Reading a Binder Against a Single-Stranded DNA-Binding Protein, One Substitution at a Time

The target is a single-stranded DNA-binding protein from Fodinicola, one of a family that coats and protects exposed single strands of DNA. Every structure I describe is a computed model, and each effect I report rests on how a structure prediction model scored the interface, so nothing here was measured.

The target sequence: MTSEPLVTMTGWLATVPVIKEVRNGQVVCNFTLASTPRRYDREIQAWRDEETLFLRITCWQQMAKNVAASITKGDPIVVHGKFSIRRYEKDGQQRVSNEISAFSVGPNLEFGQAVFTRISTAPAPAQPLREAEVMAEMQETPLAA

The binder we started from, a minibinder of 91 residues: GGYVKKAVLFFKDKDGRTVRIDITKKVVMIERLDLDPNDDDVYRYYIRPNKDGIDKEAFKNVIKSQLPSASDKEAEEIYEKAKKAYEKLLQ

Here is the predicted structure of the unmutated complex.
């Protein structure tokens, strides 16, 4: 079966990563990547921005948690994954979403430095929050609002 | 684990859809309480506050997706209450 194209894109997060937890136990993280190509314009001897590409990035499971803990809106990143186009309707209008299902996401060190923290496996789990510091605290106070 | 300070807020739209919002210093969780298990499978959303606090657009987008009868103004009012609760936790 022919797979969707593999792409590698750089850009900046246009949105804060949002983690979704689904009933079947899957964890998904979504955000929008803004990638603005630049081309040198010899007539003005300067770099010129081209039209910005907006891509919806999807990350799964442990990578979703790692991404949400590591990067946020405005951060520069590199994404590698499967590209697809999804067509849908919203508010009576046809819309197109350019999407990448990510295999890898990393900070783009062209623009800064990063500190890497290895994910460790806890001994026998004692609490539901051991690896999910970016995930919500599930121990809640009853009825507050 | 230790005790984590948090605020818990509840909101309902005019069609009876209900969310619970748990707010800590590190994470905002939004949970739909009245899901139809045959129709809906996403039940929790998590947003990590950044240096500027809870991102307004991310929060409002989740609220509007989970409470579809809420207007943009109503979603903003919910955000402002969440922001106030978050800021109180930082004190």
């Amino acid at each position: 079966m022919t797979s969707e194209p593999l792409v590698t894109m750089t850009g900046w997060l246009a949105t804060v990563p949002v983690i979704k937890e689904v009933r079947n136990g899957q964890v998904v993280c979504n955000f929008t990547l803004a990638s603005t190509p630049r081309r040198y314009d010899r007539e003005i001897q300067a770099w010129r921005d081209e039209e910005t590409l907006f891509l919806r990035i999807t990350c799964w499971q442990q990578m979703a948690k790692n991404v949400a803990a590591s990067i946020t809106k405005g951060d520069p990143i590199v994404v590698h994954g499967k590209f697809s186009i999804r067509r849908y309707e919203k508010d009576g209008q046809q819309r197109v979403s350019n999407e990448i299902s990510a295999f890898s996401v990393g900070p783009n060190l062209e623009f800064g430095q990063a500190v890497f923290t290895r994910i460790s496996t806890a001994p026998a789990p004692a609490q539901p929050l051991r690896e999910a510091e970016v995930m919500a605290e599930m121990q809640e106070t009853p009825l507050a609002a | 684990g230790g005790y984590v300070k948090k605020a818990v807020l509840f909101f309902k739209d005019k069609d009876g859809r209900t969310v619970r919002i748990d707010i800590t210093k590190k994470v905002v969780m939004i949970e739909r309480l009245d899901l139809d298990p045959n129709d809906d499978d996403v039940y929790r959303y998590y947003i990590r506050p950044n240096k500027d606090g809870i991102d307004k657009e991310a929060f409002k987008n989740v609220i509007k997706s989970q409470l579809p009868s809420a207007s943009d103004k109503e979603a903003e009012e919910i955000y402002e209450k969440a922001k106030k609760a978050y800021e109180k936790l930082l004190q």

The starting design laid one strand, Y43 to I47, along the target's edge strand, V18 to V22. Binder Y43, R44 and Y46 made backbone hydrogen bonds there, to target E21 and I19. The side chains added more: R44 formed a salt bridge with target E21, Y43 and Y46 each hydrogen-bonded to that same glutamate, Y45 lay against V18 and K20, and I47 covered V18. Just before the strand, the backbones of binder D40 and D41 held target R23, and L35 rested on it too. Just after it, R48 reached the target's A69, and further on D55 paired with K73. At the outer edge, binder K6 and V27 touched Q139 and M135, near the target's C-terminal end.

The first design carried two substitutions on the binder's outer edge, D22A in a strand and T24H in the loop after it. For the D22A, T24H variant, the predicted binding affinity declined. Neither original residue had a steady partner. The new H24 hydrogen-bonded to target E131 and lay on M135, and the unchanged R20 formed a salt bridge with E131. In exchange, binder V42 let go of K20 and Y43 lost its side-chain hydrogen bond to E21. Perhaps the new edge contacts came at the expense of the central ones. The working design stayed as it was.

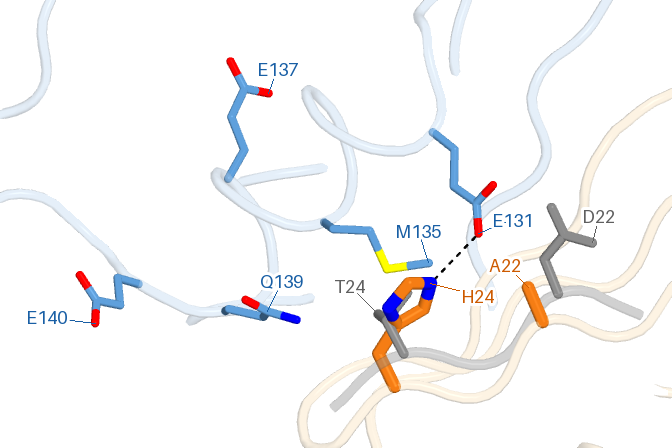
T24H and D22A, with the old side chains in gray, the new ones in orange and target residues E131, M135, E137, Q139 and E140 in blue. Here and below, any dashes link polar atoms that lie close in one sampled model; the text counts only contacts that most of the models share.

Next came R20M and K26R, in the same outer region. If R20M and K26R were made, the binder was predicted to bind the target worse. M20 found no partner, just as R20 had found none, and R26 only grazed target E131. The binder shifted, and V27 lost M135, Y43 its hydrogen bond to E21, and I47 its hold on V18. Those losses fit the decline, but they don't say which substitution caused the shift. Neither was kept.

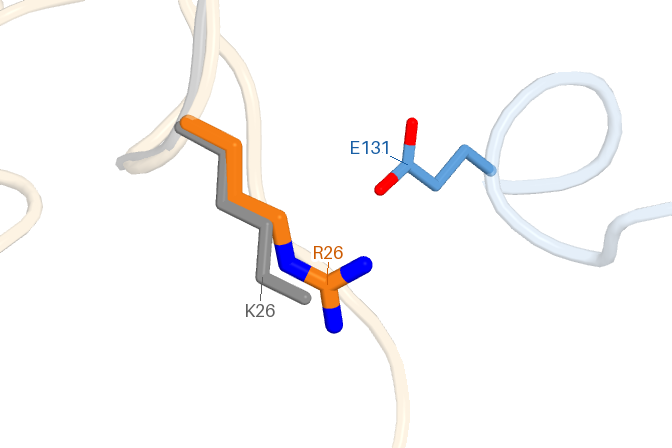
K26R, with the old binder laid onto the new pose and target residue E131 drawn.

The next design paired Y45F, in the middle of the binding strand, with A58L, on the first helix. In silico, Y45F with A58L was expected to lower affinity for the target by a large margin. Y45 had rested on target V18 and K20, while A58 only brushed V16 and V18. The model could not place the variant with any confidence, so there were no new contacts to read. Leucine is much bulkier than alanine, and crowding at position 58 is a possible reason. We went back to the working design.

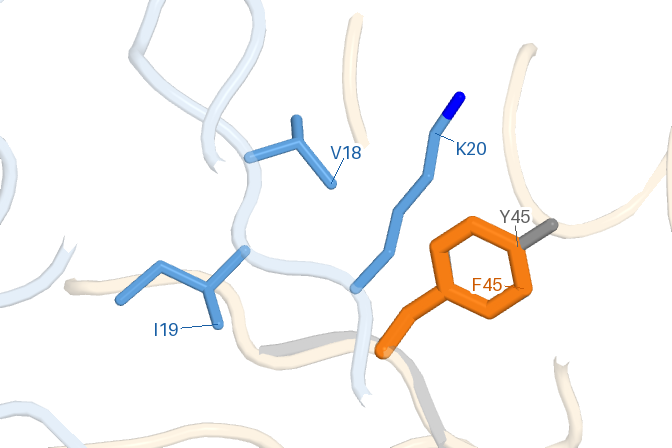
Y45F, with the variant laid onto the earlier design's pose and target residues V18, I19 and K20 drawn.

Then V4I, in a loop at the edge, was joined with R44H, in the binding strand. For the V4I, R44H variant, the predicted binding affinity declined steeply. V4 had only a faint contact with target E137, whereas R44 had its salt bridge with E21 as well as backbone bonds. Again the model gave no trustworthy placement. Histidine is shorter than arginine and usually carries little charge, so a weakened pairing with E21 is a plausible cause, though the two changes were not separated. The working design still stood unchanged.

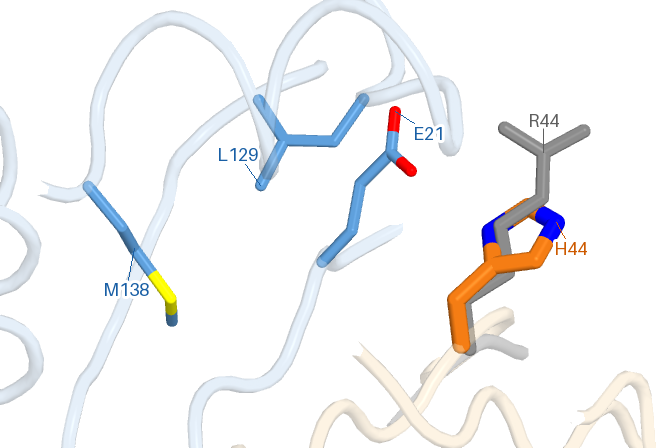
R44H, with target residues E21, L129 and M138 drawn.

The following design combined T24V with L35Y, both in loops. If T24V and L35Y were made, the binder was predicted to bind the target worse. Position 24 had no steady partner before or after. Position 35 touched target R23 both times, first through leucine and then through tyrosine. The whole binder moved somewhat, but the listed contacts don't explain the drop. Both substitutions were set aside.

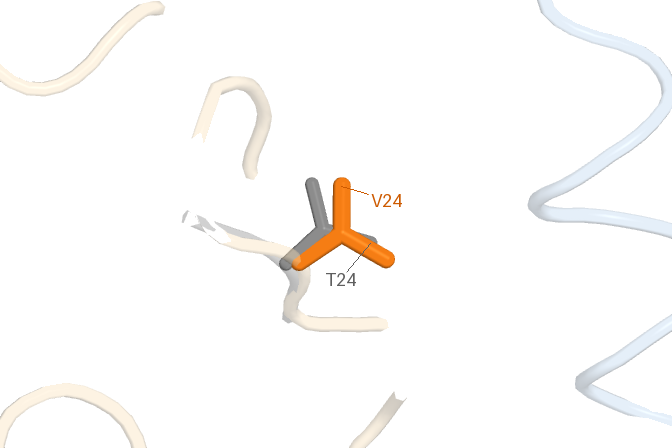
T24V, with the old binder laid onto the new pose and no target residue close enough to be drawn.

Position 35 came up again, this time as L35E, together with V27Y at the outer edge. In silico, V27Y with L35E was expected to lower affinity for the target. V27 lost M135 and L35 lost R23, and neither replacement found a steady partner. In the shifted pose the backbone of P37 hydrogen-bonded to target R23 and V42 moved onto R23, but V42 gave up K20 and V22, and Y43 lost its backbone pairing with E21. A glutamate might have been expected to suit an arginine, yet here opposite charge alone did not hold the contact. The working design was not altered.

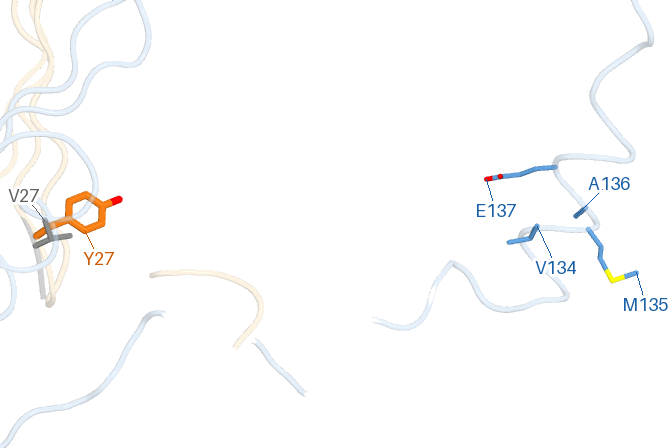
V27Y, with target residues V134, M135, A136 and E137 drawn.

The next design tried another aromatic at the same edge, V27F, along with R20E. For the R20E, V27F variant, the predicted binding affinity declined. F27 traded target M135 for M138, and position 20 stayed without a partner. P37 gained a backbone hydrogen bond to R23, while V42 came away from both K20 and V22. The edge kept a greasy contact, so the loss near the central strand is the likelier explanation. Neither change went forward.

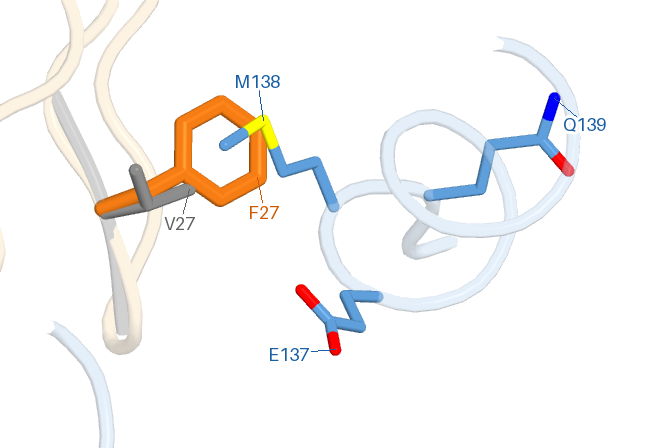
V27F, with the old binder laid onto the new pose and target residues E137, M138 and Q139 drawn.

Y45F then returned with a different companion, I47V, two residues along the same strand. If Y45F and I47V were made, the binder was predicted to bind the target worse. On paper little changed: F45 still covered target V18 and K20, and V47 still covered V18. Phenylalanine lacks tyrosine's hydroxyl and valine is a little smaller than isoleucine, so a slightly poorer fit is possible, but the contacts themselves don't show it. The working design remained the starting one.

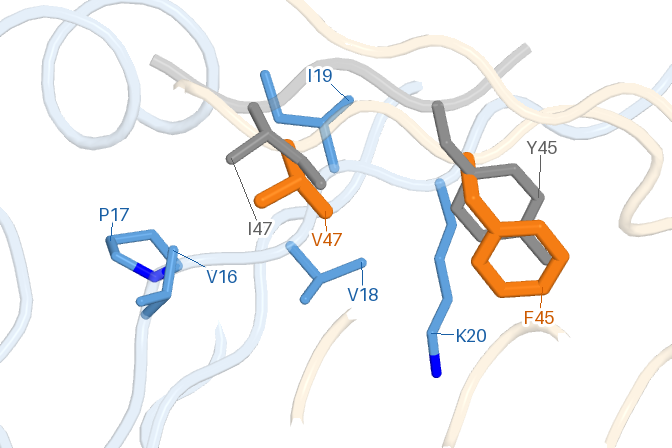
Y45F and I47V, with target residues V16, P17, V18, I19 and K20 drawn.

Now two positions away from any steady target contact: D36P, in the loop before the binding strand, and E77A, on the second helix. In silico, D36P with E77A was expected to raise affinity for the target. Neither residue touched the target before or after, and the shifted pose even lost V42's contact with V22 and R48's hydrogen bond to the backbone of A69. The contacts therefore don't explain the gain. Proline does stiffen a loop, which may have helped, but that is a guess. Both substitutions were carried forward, and everything after this was built on them.

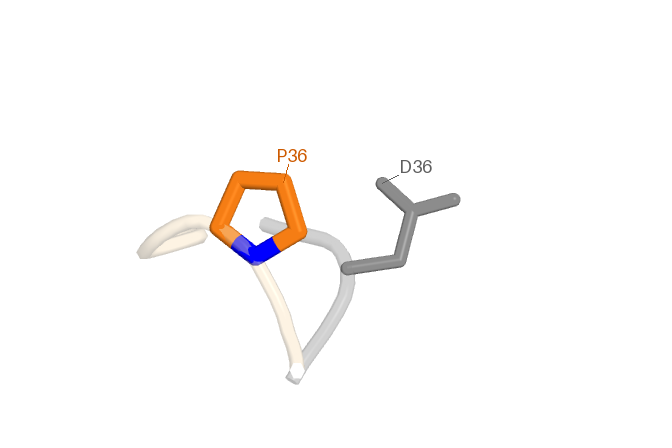
D36P, with the old binder laid onto the new pose and no target residue close enough to be drawn.

On that new working design we looked at I47A, at the end of the strand, with D55W, in a later loop. For the I47A, D55W variant, the predicted binding affinity declined sharply. A47 dropped I47's packing on target V18 and only skimmed V16 and P17. W55 kept V16 and K73 and added T72, but the salt bridge to K73 was gone. Y45 and A58 picked up contacts with V18 and V16, and R48 regained its bond to A69's backbone. Even so, a small side chain at 47 and a missing charge at 55 could together account for the loss. The working design kept I47 and D55.

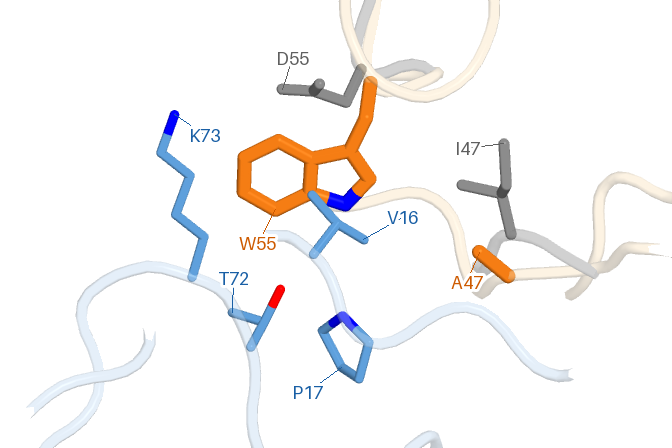
D55W and I47A, with the old binder laid onto the new pose and target residues V16, P17, T72 and K73 drawn.

R44H came back next, now beside Y46V, both on the binding strand. If R44H and Y46V were made, the binder was predicted to bind the target far worse. Before the change, both residues bonded through their backbones and pressed against target E21, and Y46 hydrogen-bonded to it as well. Afterwards there was no reliable pose. Valine cannot make a side-chain hydrogen bond, so losing Y46's link to E21 may be part of the reason. Neither was retained.

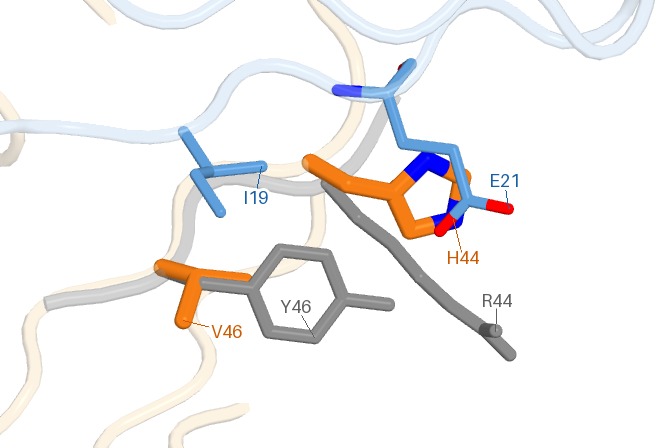
Y46V and R44H, with the variant laid onto the earlier design's pose and target residues I19 and E21 drawn.

Then came Y43L with Y46Q, the two tyrosines that both bonded to target E21. In silico, Y43L with Y46Q was expected to lower affinity for the target by a wide margin. The backbone pairing survived at both positions, and L43 still lay on V22 and R23. What disappeared was the side-chain contact with E21, from both residues at once. New touches from L9 to M138 and from N38's backbone to R23 did not make up for it. Losing both polar partners of E21 is a reasonable reading. The working design held on to both tyrosines.

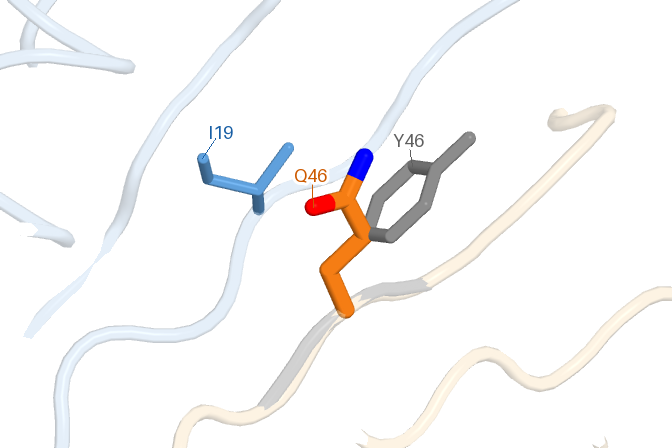
Y46Q, with the old binder laid onto the new pose and target residue I19 drawn.

The next design changed the two ends of the binding segment, D39E before the strand and R48Y after it. For the D39E, R48Y variant, the predicted binding affinity held steady. E39 kept the backbone pairing with target N24. Y48 exchanged A69 for I19 and A68, and the unchanged N50 gained a hydrogen bond to T72. An aromatic ring can sit on small greasy residues about as well as arginine's long chain, which fits the even result. With nothing gained, neither was adopted.

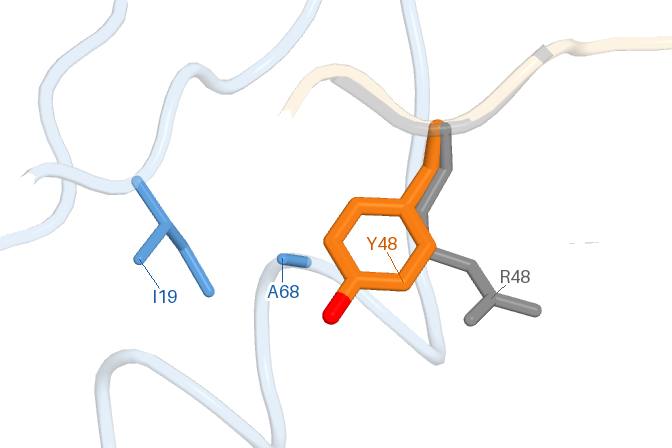
R48Y, with the old binder laid onto the new pose and target residues I19 and A68 drawn.

Position 39 was tested again as D39K, with its neighbor N38Y. If N38Y and D39K were made, the binder was predicted to bind the target far worse. Y38 lost even the faint touch that N38 had on target R23. K39 lost the backbone pairing with N24 and only grazed R23. R48 and Y45 gained contacts elsewhere, with A69, L143 and V18. Placing a positive lysine beside a positive arginine is a likely problem, although N38Y could have contributed. The aspartate stayed.

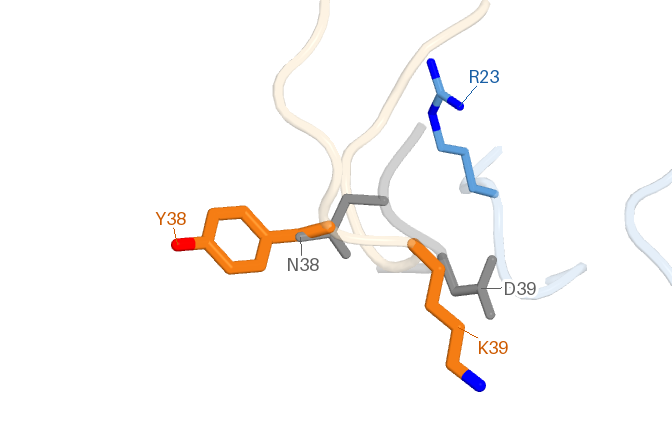
D39K and N38Y, with the old binder laid onto the new pose and target residue R23 drawn.

R48Y then reappeared, this time with A58V on the first helix. In silico, R48Y with A58V was expected to lower affinity for the target by a large amount. R48 had rested on target A69 and A58 had only brushed V16 and V18, but the variant had no dependable pose to compare. R48Y had been neutral beside D39E, so suspicion leans toward A58V, where the larger side chain may not have fitted. The pairing leaves that unproven. The working design was untouched.

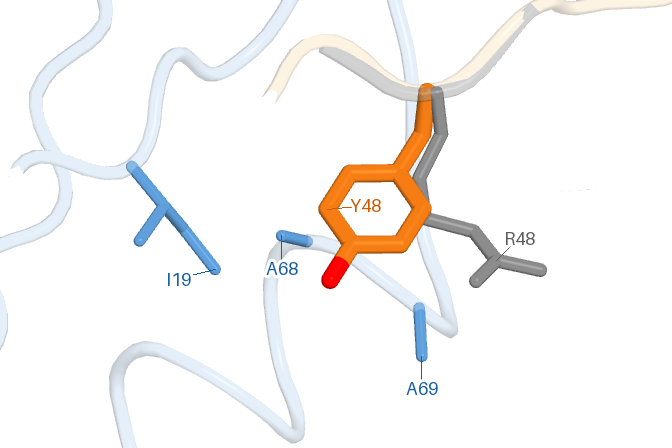
R48Y, with the variant laid onto the earlier design's pose and target residues I19, A68 and A69 drawn.

The next design made two milder changes, Y46F and R48K. For the Y46F, R48K variant, the predicted binding affinity declined markedly. F46 kept its backbone bond and its packing on target I19, but lost both the hydrogen bond to E21 and the packing on it. K48 only skimmed V16, A68 and A69. Phenylalanine differs from tyrosine just by the missing hydroxyl, so the lost bond to E21 probably mattered, with K48's looser hold as a possible second cause. Y46 and R48 both stayed.

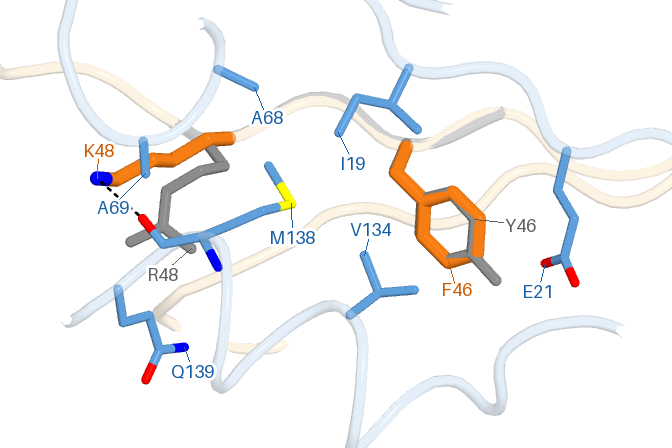
Y46F and R48K, with the old binder laid onto the new pose and target residues I19, E21, A68, A69, V134, M138 and Q139 drawn.

After that came D41N, just before the strand, with Y45N in its middle. If D41N and Y45N were made, the binder was predicted to bind the target worse. N41 gave up its backbone pairing with target R23 and only brushed E21 and V22. N45 had just a faint touch on V18, I19 and K20 where Y45 had lain on K20. Y43 also lost its hydrogen bond to E21, while R48 regained one to A69's backbone. Asparagine is small and polar, a poor stand-in for a broad aromatic ring. Both changes were dropped.

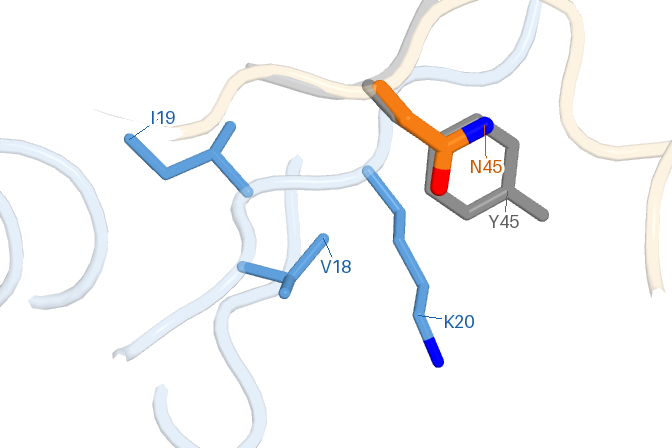
Y45N, with the old binder laid onto the new pose and target residues V18, I19 and K20 drawn.

Position 41 was then tried as D41S, beside D40E. In silico, D40E with D41S was not expected to alter affinity for the target. D40 had only grazed V22 and N24, and E40 grazed V22. S41 lost the backbone pairing with R23 and kept faint touches on E21, V22 and R23. That one pairing seems to have been dispensable here, or else its loss was offset by something the contacts don't show. The working design went on unchanged.

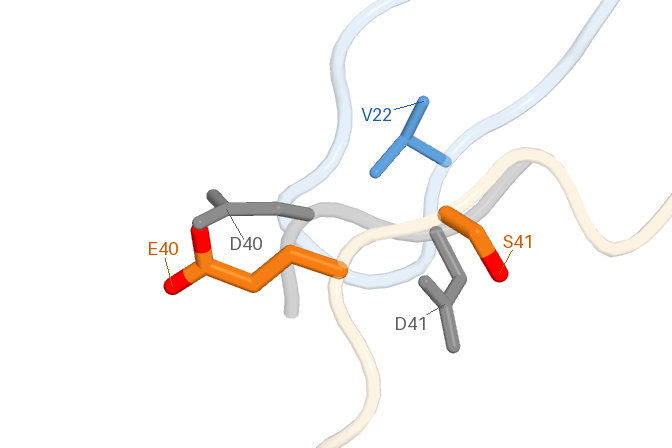
D41S and D40E, with the old binder laid onto the new pose and target residue V22 drawn.

Finally in this series, P37E, in the loop before the strand, was joined with Y43V, on the strand itself. For the P37E, Y43V variant, the predicted binding affinity improved. E37 grazed target R23, just as P37 had. V43 kept the backbone pairing with E21 and its packing on E21 and R23, but lost the side-chain hydrogen bond to E21 and the contact with V22. The listed contacts shrank, so they don't explain the gain. A negative charge near R23 may have helped. Both substitutions were taken into the working design.

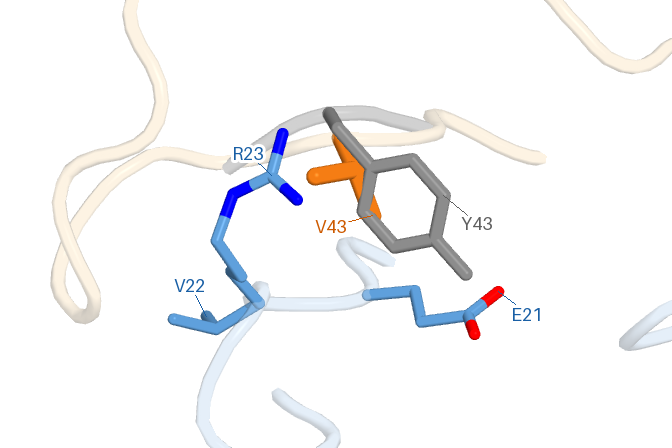
Y43V, with the old binder laid onto the new pose and target residues E21, V22 and R23 drawn.

That design, with D36P, E77A, P37E and Y43V together, was the best of the series, and it was predicted to bind far better than the one we started from.

The final sequence: GGYVKKAVLFFKDKDGRTVRIDITKKVVMIERLDLPENDDDVVRYYIRPNKDGIDKEAFKNVIKSQLPSASDKEAEAIYEKAKKAYEKLLQ

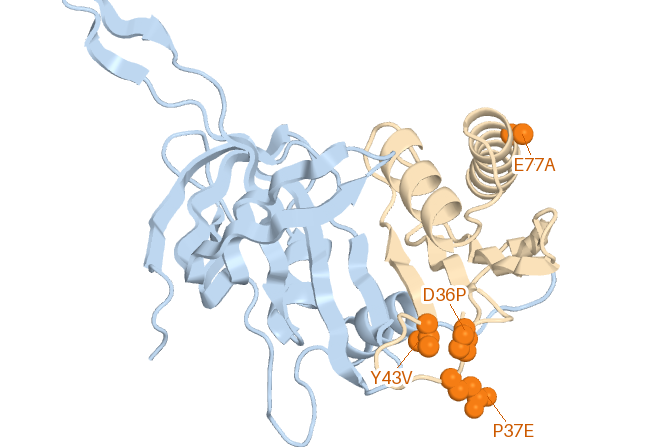
The whole final complex, with the target in pale blue, the binder in pale orange and the side chains that differ from the start shown as orange spheres.

So what does this target want from a binder? The predictions favor a strand laid along V18 to V22, with side chains that answer E21. Position 46 looks the most demanding: valine, glutamine and phenylalanine all went with large predicted losses, so keep a tyrosine that can both pack and hydrogen-bond, remembering that each came with a partner change. At position 44, keep arginine for its charge; histidine fared badly both times, again in company. Position 45 favors tyrosine over phenylalanine or asparagine, and position 47 a full-sized greasy residue such as isoleucine. Position 43 is more forgiving, since valine sat in the best design, while leucine failed only alongside Y46Q.

Around the strand, keep an acid at position 39 near R23 and avoid lysine there. Aspartate at 55 can pair with K73, and tryptophan gave that up. Position 48 can take arginine or perhaps tyrosine, with lysine doubtful. Keep alanine at 58, where both larger residues came with large losses. At the outer edge, none of the changes at 20, 24 or 27 was predicted to help, even when they made new contacts. And the gain from D36P with E77A is a reminder that a change can help in the model without touching the target at all.